# Reading a nanobody interface on a DUF4303 protein, edit by edit

An aspartate in a helix, close to a tyrosine and a tryptophan, is the most distinctive residue of this site. The target is a DUF4303 domain-containing protein from Pseudomonadota, possibly just one domain of it, and the binder is a nanobody. All structures and outcomes here are computational predictions, and none was measured in an experiment.

Target: MNNSEFDILVNEINIAVTYSVKELFNNHTNEDFYYISLITSGEAHLPILSAWSYQKLHKLSNYDDQEAHFIKWSYADSPYTMYKNKFFHNVEKILESRDIKNMNERDLNSEFDFRINAMVDAMHQADMNGVFGLGESRLNLLINVEVMPPDITNVIRAKKLNPKNSKILPRWIEEAGEEY

Starting nanobody: QVQLVESGGGLVQAGGSLRLACIASGRHLRDLIEAWFRQAPGKEREFVAAITFGGLITYYGESVKGRFTISRDNAKNTVYLQMNRLKPEDTAVYFCAAGWINFHKALDEDYYEFWGQGTQVTVSS

Co-folded model of the target and the binder:
Amino acid sequence: MNNSEFDILVNEINIAVTYSVKELFNNHTNEDFYYISLITSGEAHLPILSAWSYQKLHKLSNYDDQEAHFIKWSYADSPYTMYKNKFFHNVEKILESRDIKNMNERDLNSEFDFRINAMVDAMHQADMNGVFGLGESRLNLLINVEVMPPDITNVIRAKKLNPKNSKILPRWIEEAGEEY
Amino acid sequence: QVQLVESGGGLVQAGGSLRLACIASGRHLRDLIEAWFRQAPGKEREFVAAITFGGLITYYGESVKGRFTISRDNAKNTVYLQMNRLKPEDTAVYFCAAGWINFHKALDEDYYEFWGQGTQVTVSS
Repeated sequence: MNNSEFDILVNEINIAVTYSVKELFNNHTNEDFYYISLITSGEAHLPILSAWSYQKLHKLSNYDDQEAHFIKWSYADSPYTMYKNKFFHNVEKILESRDIKNMNERDLNSEFDFRINAMVDAMHQADMNGVFGLGESRLNLLINVEVMPPDITNVIRAKKLNPKNSKILPRWIEEAGEEY
Repeated sequence: QVQLVESGGGLVQAGGSLRLACIASGRHLRDLIEAWFRQAPGKEREFVAAITFGGLITYYGESVKGRFTISRDNAKNTVYLQMNRLKPEDTAVYFCAAGWINFHKALDEDYYEFWGQGTQVTVSS
């Protein structure tokens, strides 16, 4: 039995992600993106979208490998952090309408899962619609839903959201992934 | 859990300079924004400056822009606040803080989850 509130949230996140990523790719056709993620808190507040391309990584690190290492997976240091956040306005309205102030701990945990699962489903739907590209370019792009502070669940979601033969996922796990 | 320890406070004459340091320890530091706030006697706590882990994005309060510089040394997990052309009005307890970005709230003290103990800066005329 589908929860209509869940399906509405998934749909609005999917729309926001789809418009944001399509505009990002259309405006940056000469860039090779390797990272696109939704970032939220441990309370699952309104997510932001962030992304990195190799061209921007190298430019902003002044072509220094050590400086690049520090920023490669940093959602916050990206020139594309909060990319087109205005597309998330309808998602914001839905989340603000949900009364979390009167929830006990069990209900807050259920609300967190509700919101995280909607973000994951929305990213998956966008991927199935080809938003993140196809073929080789998709295998070199990590998509994720990340909670801050990070924990192992960010790795679990990355494994779920990316192809089994992803070329970039093993690199992300090694360089940025949380250990069990 | 992130822990923050400030150092470098002290007494300085107006027009002088001072450098504060904030050493961070814990996990997942590369995902944090680190900031300095200050609180003068009888005043509300005021945003001073903030920096991302990679150092590419910085923010400054209007009262310190052009005089203070925030920087970081990732090999030491340390954020610095270089304070130049100090004025008696800069006298305050300076606090290091850390948190995560949420919709341009980097200037809002309520956004920062972790706080140091504070270090006193006194600027004499």

Numbering is sequential along each chain, not by an antibody scheme. Each step edits the baseline, the best design so far.

## 1. Position 31

What does swapping an acid for its amide do in CDR1? D31N ranks better and becomes the baseline. The starting design has no reliable pose, whereas N31 hydrogen-bonds to target S74 and rests against Y75. A neutral amide plausibly suits this acid-rich target better than another carboxylate.

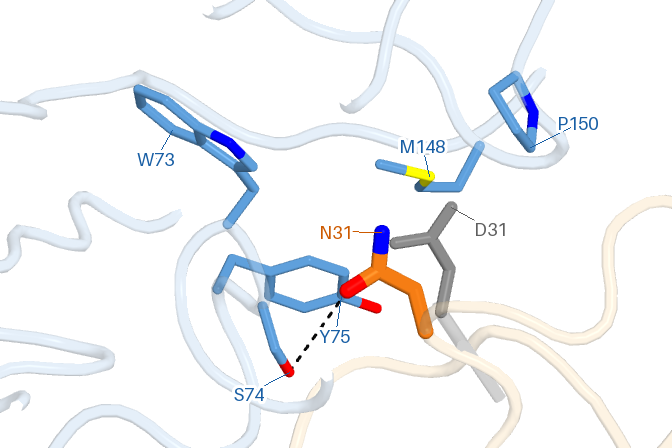
D31N beside target S74 and Y75, with the old side chain gray, the new one orange and target residues blue. These views use one predicted model apiece and draw its polar contacts as dashes; the text counts only contacts that most of the models share.

## 2. Positions 30 and 56

How do tyrosines fare in CDR1 and CDR2? R30Y+L56Y is predicted to be strongly deleterious. Binder R30 only grazes target E175, but L56 nestles against L60, I71 and D77, with a backbone hydrogen bond to D77. The variant cannot be placed with confidence; a tyrosine may crowd the leucine's niche, though neither edit is isolated.

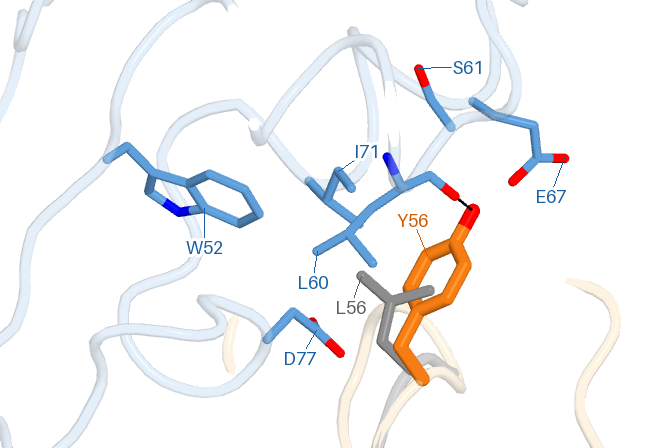
L56Y near target L60, I71 and D77.

## 3. Position 31

What about a positive charge here? N31R is inferior by the score. The asparagine's contacts with target S74 and Y75 give way to an uncertain pose. Arginine may be too long for this spot, whatever its charge offers.

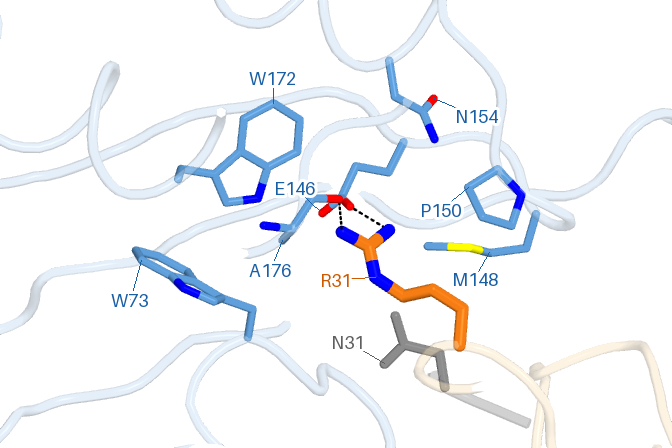
N31R among target W73, E146, M148 and P150.

## 4. Positions 52 and 103

Can leucine stand in for both a hydroxyl and a ring? T52L+F103L ranks far worse, with no dependable pose. In the baseline, CDR2's T52 touches target A76 and hydrogen-bonds to D77, while CDR3's F103 lies against A76, T81 and M82. Leucine can supply neither that bond nor a flat aromatic face, and either loss could matter.

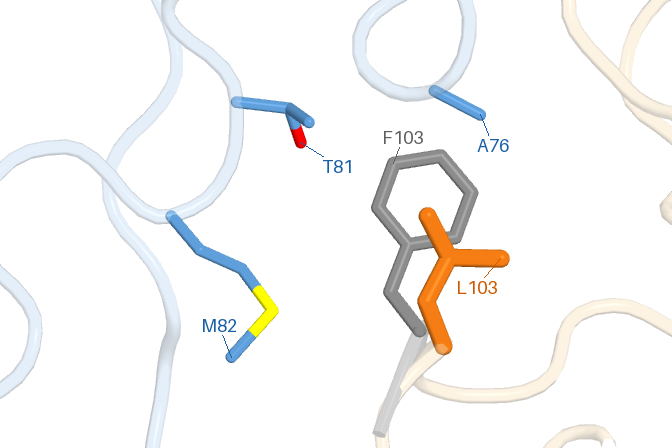
F103L laid onto the earlier pose, by target A76, T81 and M82.

## 5. Position 52

Does a polar ring serve in place of threonine? T52H is expected to reduce affinity sharply. No convincing pose remains. Histidine can donate a hydrogen bond, but is probably too bulky to reach target D77 from threonine's place against A76.

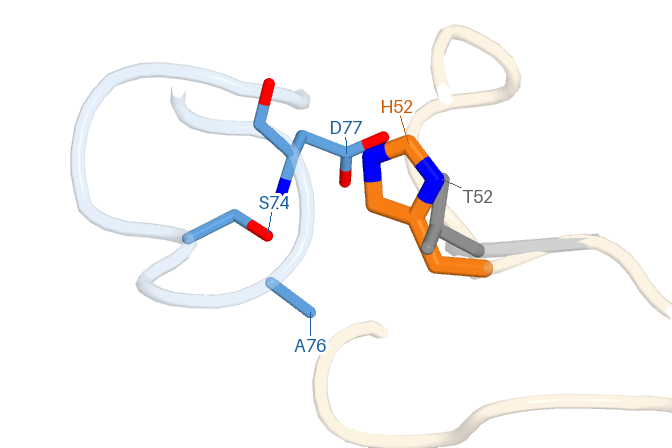
T52H laid onto the earlier pose, by target S74, A76 and D77.

## 6. Positions 31 and 103

What comes of one shorter and one more flexible side chain? N31S+F103M ranks worse. The pose is again unresolved. Serine may fall short of target S74, or methionine may cover A76, T81 and M82 less well than phenylalanine; the pair cannot tell us which.

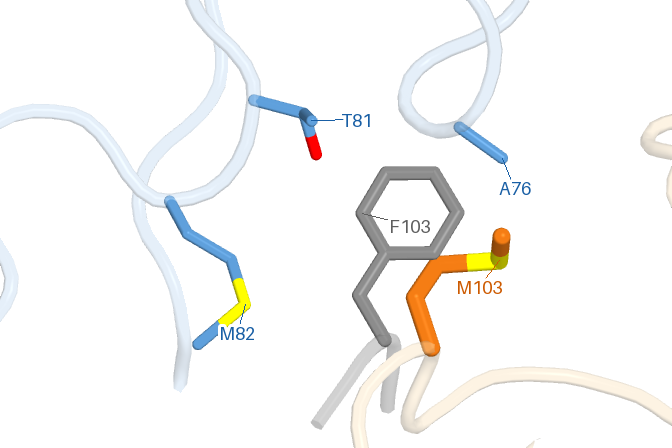
F103M near target A76, T81 and M82.

## 7. Positions 101, 102 and 104

How does CDR3 respond to a triple edit? I101L+N102P+H104W is predicted to be beneficial, and all three carry forward. Binder L101, like the isoleucine, only brushes the target. P102 settles on target S41, where asparagine merely skimmed nearby residues. W104 trades histidine's contact with target M82 for I39, I48 and Y83.

Binder F103 also gains a backbone hydrogen bond to target Y75, although N31 stops packing on Y75 and W100 leaves M148. A broad ring on hydrophobic surface and a stiffer loop are plausible reasons, but the credit is shared.

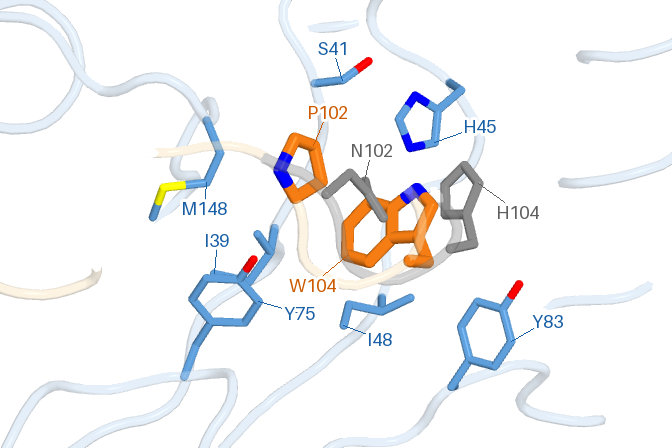
H104W and N102P by target I39, S41, I48 and Y83, with the old binder laid onto the new pose.

## 8. Positions 52 and 57

What happens when two CDR2 side chains shrink? T52S+I57S is superior by the score and is the new baseline. S52 keeps threonine's contact with target A76 and its bond to D77. S57 hydrogen-bonds to the backbone of A76, which isoleucine hardly reached. Binder W104 adds target Y75, while F103 lets go of I48 and T81. Small hydroxyls seem to suit this polar patch, though the two edits are not separated.

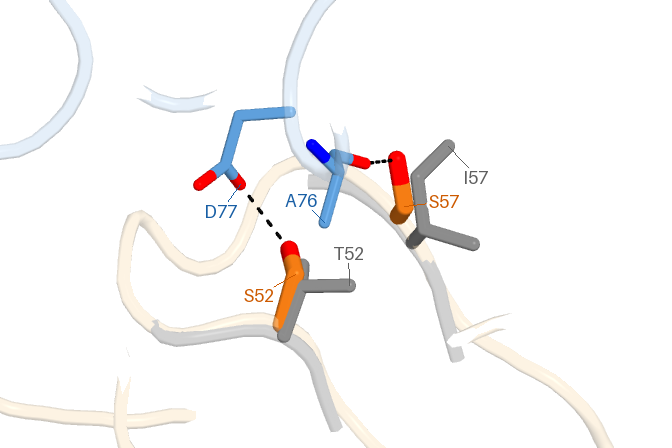
T52S and I57S beside target A76 and D77.

## 9. Positions 28, 53 and 104

What follows from editing all three loops at once? H28P+F53W+W104P is predicted to be deleterious. The pose shifts. Binder P28 finds target P150, where histidine had no stable partner; W53 bonds to the backbone of F70, on which phenylalanine packed; and R27 forms a salt bridge with E178.

However, binder P104 touches only target M82, giving up I39, T40, I48, Y75 and Y83. Binder P102 loses its packing and F103 its backbone bond. The new contacts apparently do not make up for the disrupted CDR3.

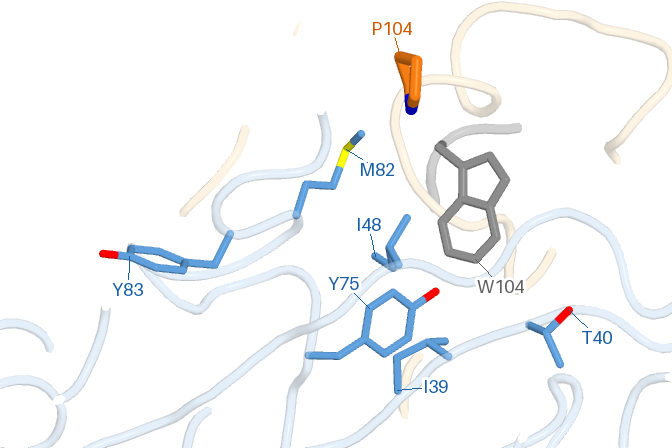
W104P near target I39, I48, Y75, M82 and Y83.

## 10. Position 53

Does adding a hydroxyl to this CDR2 ring matter? F53Y is predicted to be neutral, so the baseline stays. Either ring packs on target F70, and the hydroxyl finds no steady partner.

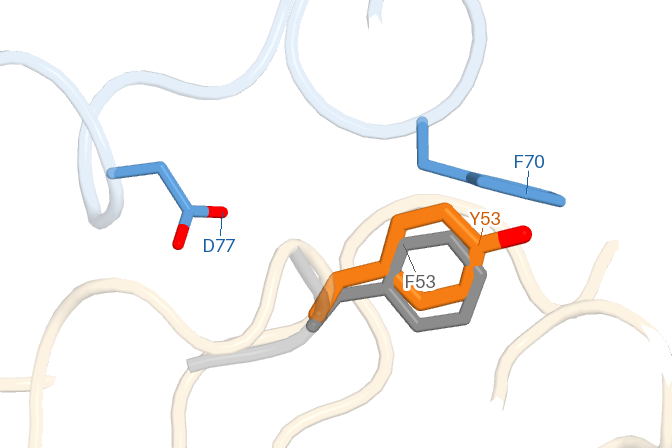
F53Y beside target F70 and D77.

## 11. Positions 54 and 101

How do edits that alter backbone freedom play out? G54N+L101P ranks much worse and yields no trustworthy pose. Binder G54 bonds to target D77 through its backbone, while L101 only grazes Y75 and M148. A side chain at 54 may crowd the CDR2 turn, or a second consecutive proline may distort CDR3.

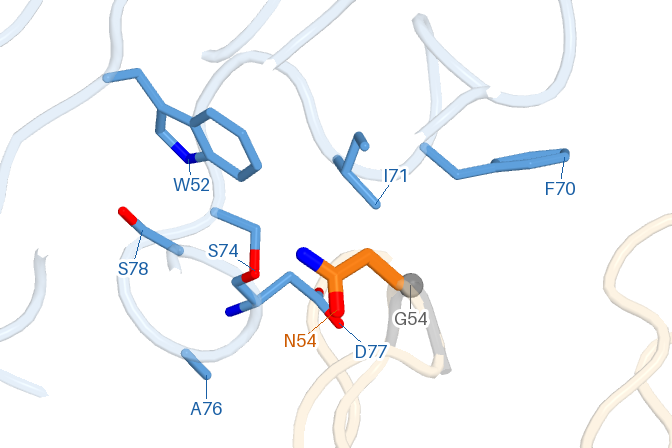
G54N laid onto the earlier pose, near target F70, I71, A76 and D77.

## 12. Positions 53 and 110

What if that tyrosine comes with a charge reversal in CDR3? F53Y+D110K is expected to enhance affinity, and both edits join the baseline. Y53 packs on target F70 as before. Since F53Y alone was neutral, D110K probably makes the difference, yet neither residue at 110 holds a lasting target contact. The contacts offer no explanation; long-range attraction to an acidic target is one possibility.

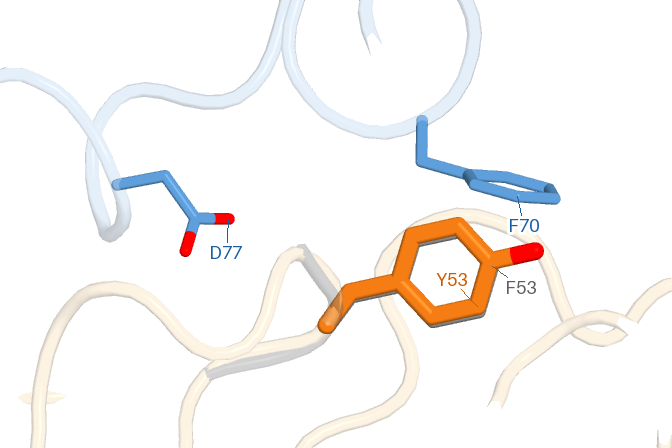
F53Y next to target F70 and D77.

## 13. Positions 56 and 111

What is the effect of removing one side chain and making another acidic? L56G+Y111D is far inferior by the score. The model no longer settles on a pose. Glycine strips away the leucine that met target L60, I71 and D77, while aspartate brings negative charge where binder Y111 brushed target E43. Both could contribute.

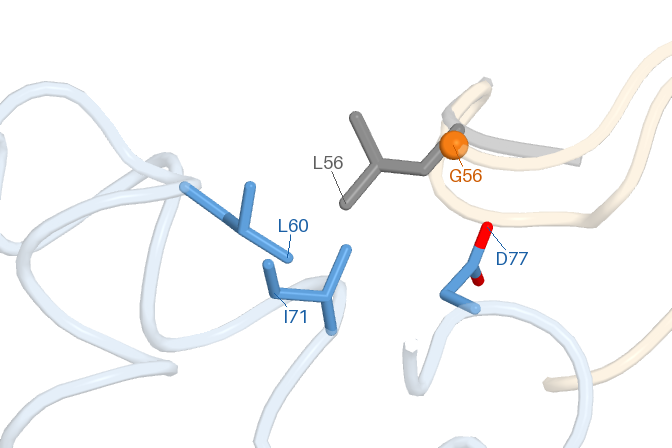
L56G by target L60, I71 and D77.

## 14. Positions 30 and 56

How does tyrosine at 30 do with histidine at 56? R30Y+L56H ranks worse. Binder R30 by now bonds to the backbone of target E175 and packs on A176. Y30 instead bonds to the backbones of H69 and W73 and lies against F70 and W73. H56 preserves leucine's contacts, but in CDR3, F103 and W104 lose their packing on target Y75, and W104 also leaves Y83. That loosening may be the cost.

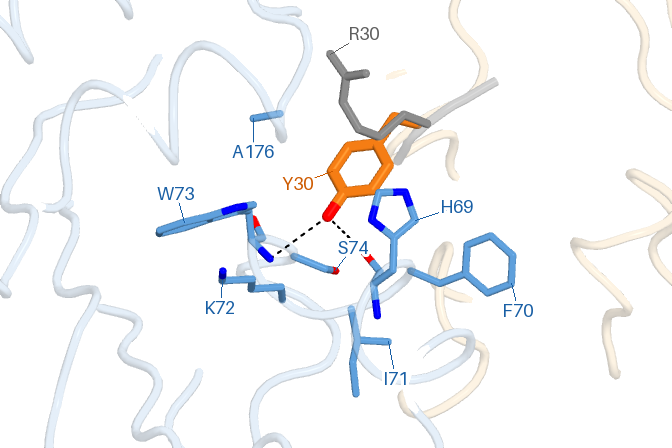
R30Y among target H69, F70, W73 and A176.

## 15. Positions 52 and 104

What if a polar position turns hydrophobic and a hydrophobic one turns charged? S52L+W104E is predicted to be severely deleterious. No credible pose emerges. Leucine cannot keep serine's bond to target D77, and glutamate would put a charge on the largely nonpolar patch around I39, I48, Y75 and Y83.

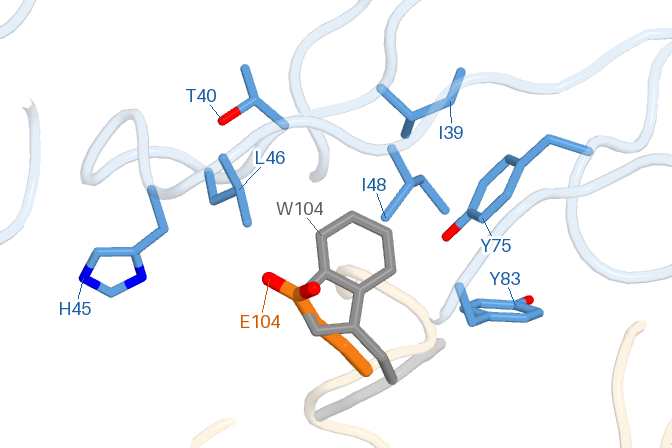
W104E laid onto the earlier pose, by target I39, I48, Y75 and Y83.

## What this target wants

The best design is the baseline from step 12, carrying D31N+T52S+F53Y+I57S+I101L+N102P+H104W+D110K. It ranks far better than the start and has a confidently predicted interface.

Final nanobody: QVQLVESGGGLVQAGGSLRLACIASGRHLRNLIEAWFRQAPGKEREFVAAISYGGLSTYYGESVKGRFTISRDNAKNTVYLQMNRLKPEDTAVYFCAAGWLPFWKALDEKYYEFWGQGTQVTVSS

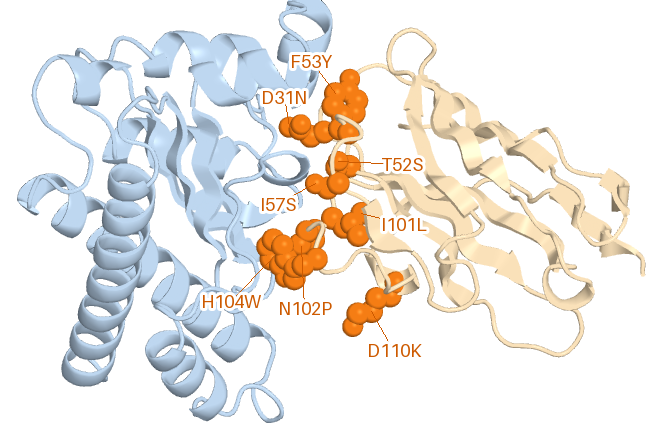
The final complex, with the target pale blue, the binder pale orange and side chains changed from the start as orange spheres.

The predictions favor a CDR2 wrapped around target D77: a small hydroxyl at 52, and backbone bonds from G54, G55 and L56. Leucine at 56 covers target L60 and I71, serine at 57 bonds to the A76 backbone, and phenylalanine or tyrosine at 53 meets F70, as does framework N74.

In CDR3 they favor hydrophobic rings: W100 on target P149, P102 on S41 and M148, F103 on Y75 and A76, and W104 across the patch from I39 to Y83. In CDR1, R30 holds the target at E175 and A176. Binder N31 and K110 are also favored, though neither keeps a steady final contact.

The clearest things to avoid are bulk at 52 and aspartate or arginine at 31. Replacing R30, G54, L56, F103 or W104 in the final design also looks risky, although each was changed only alongside other edits.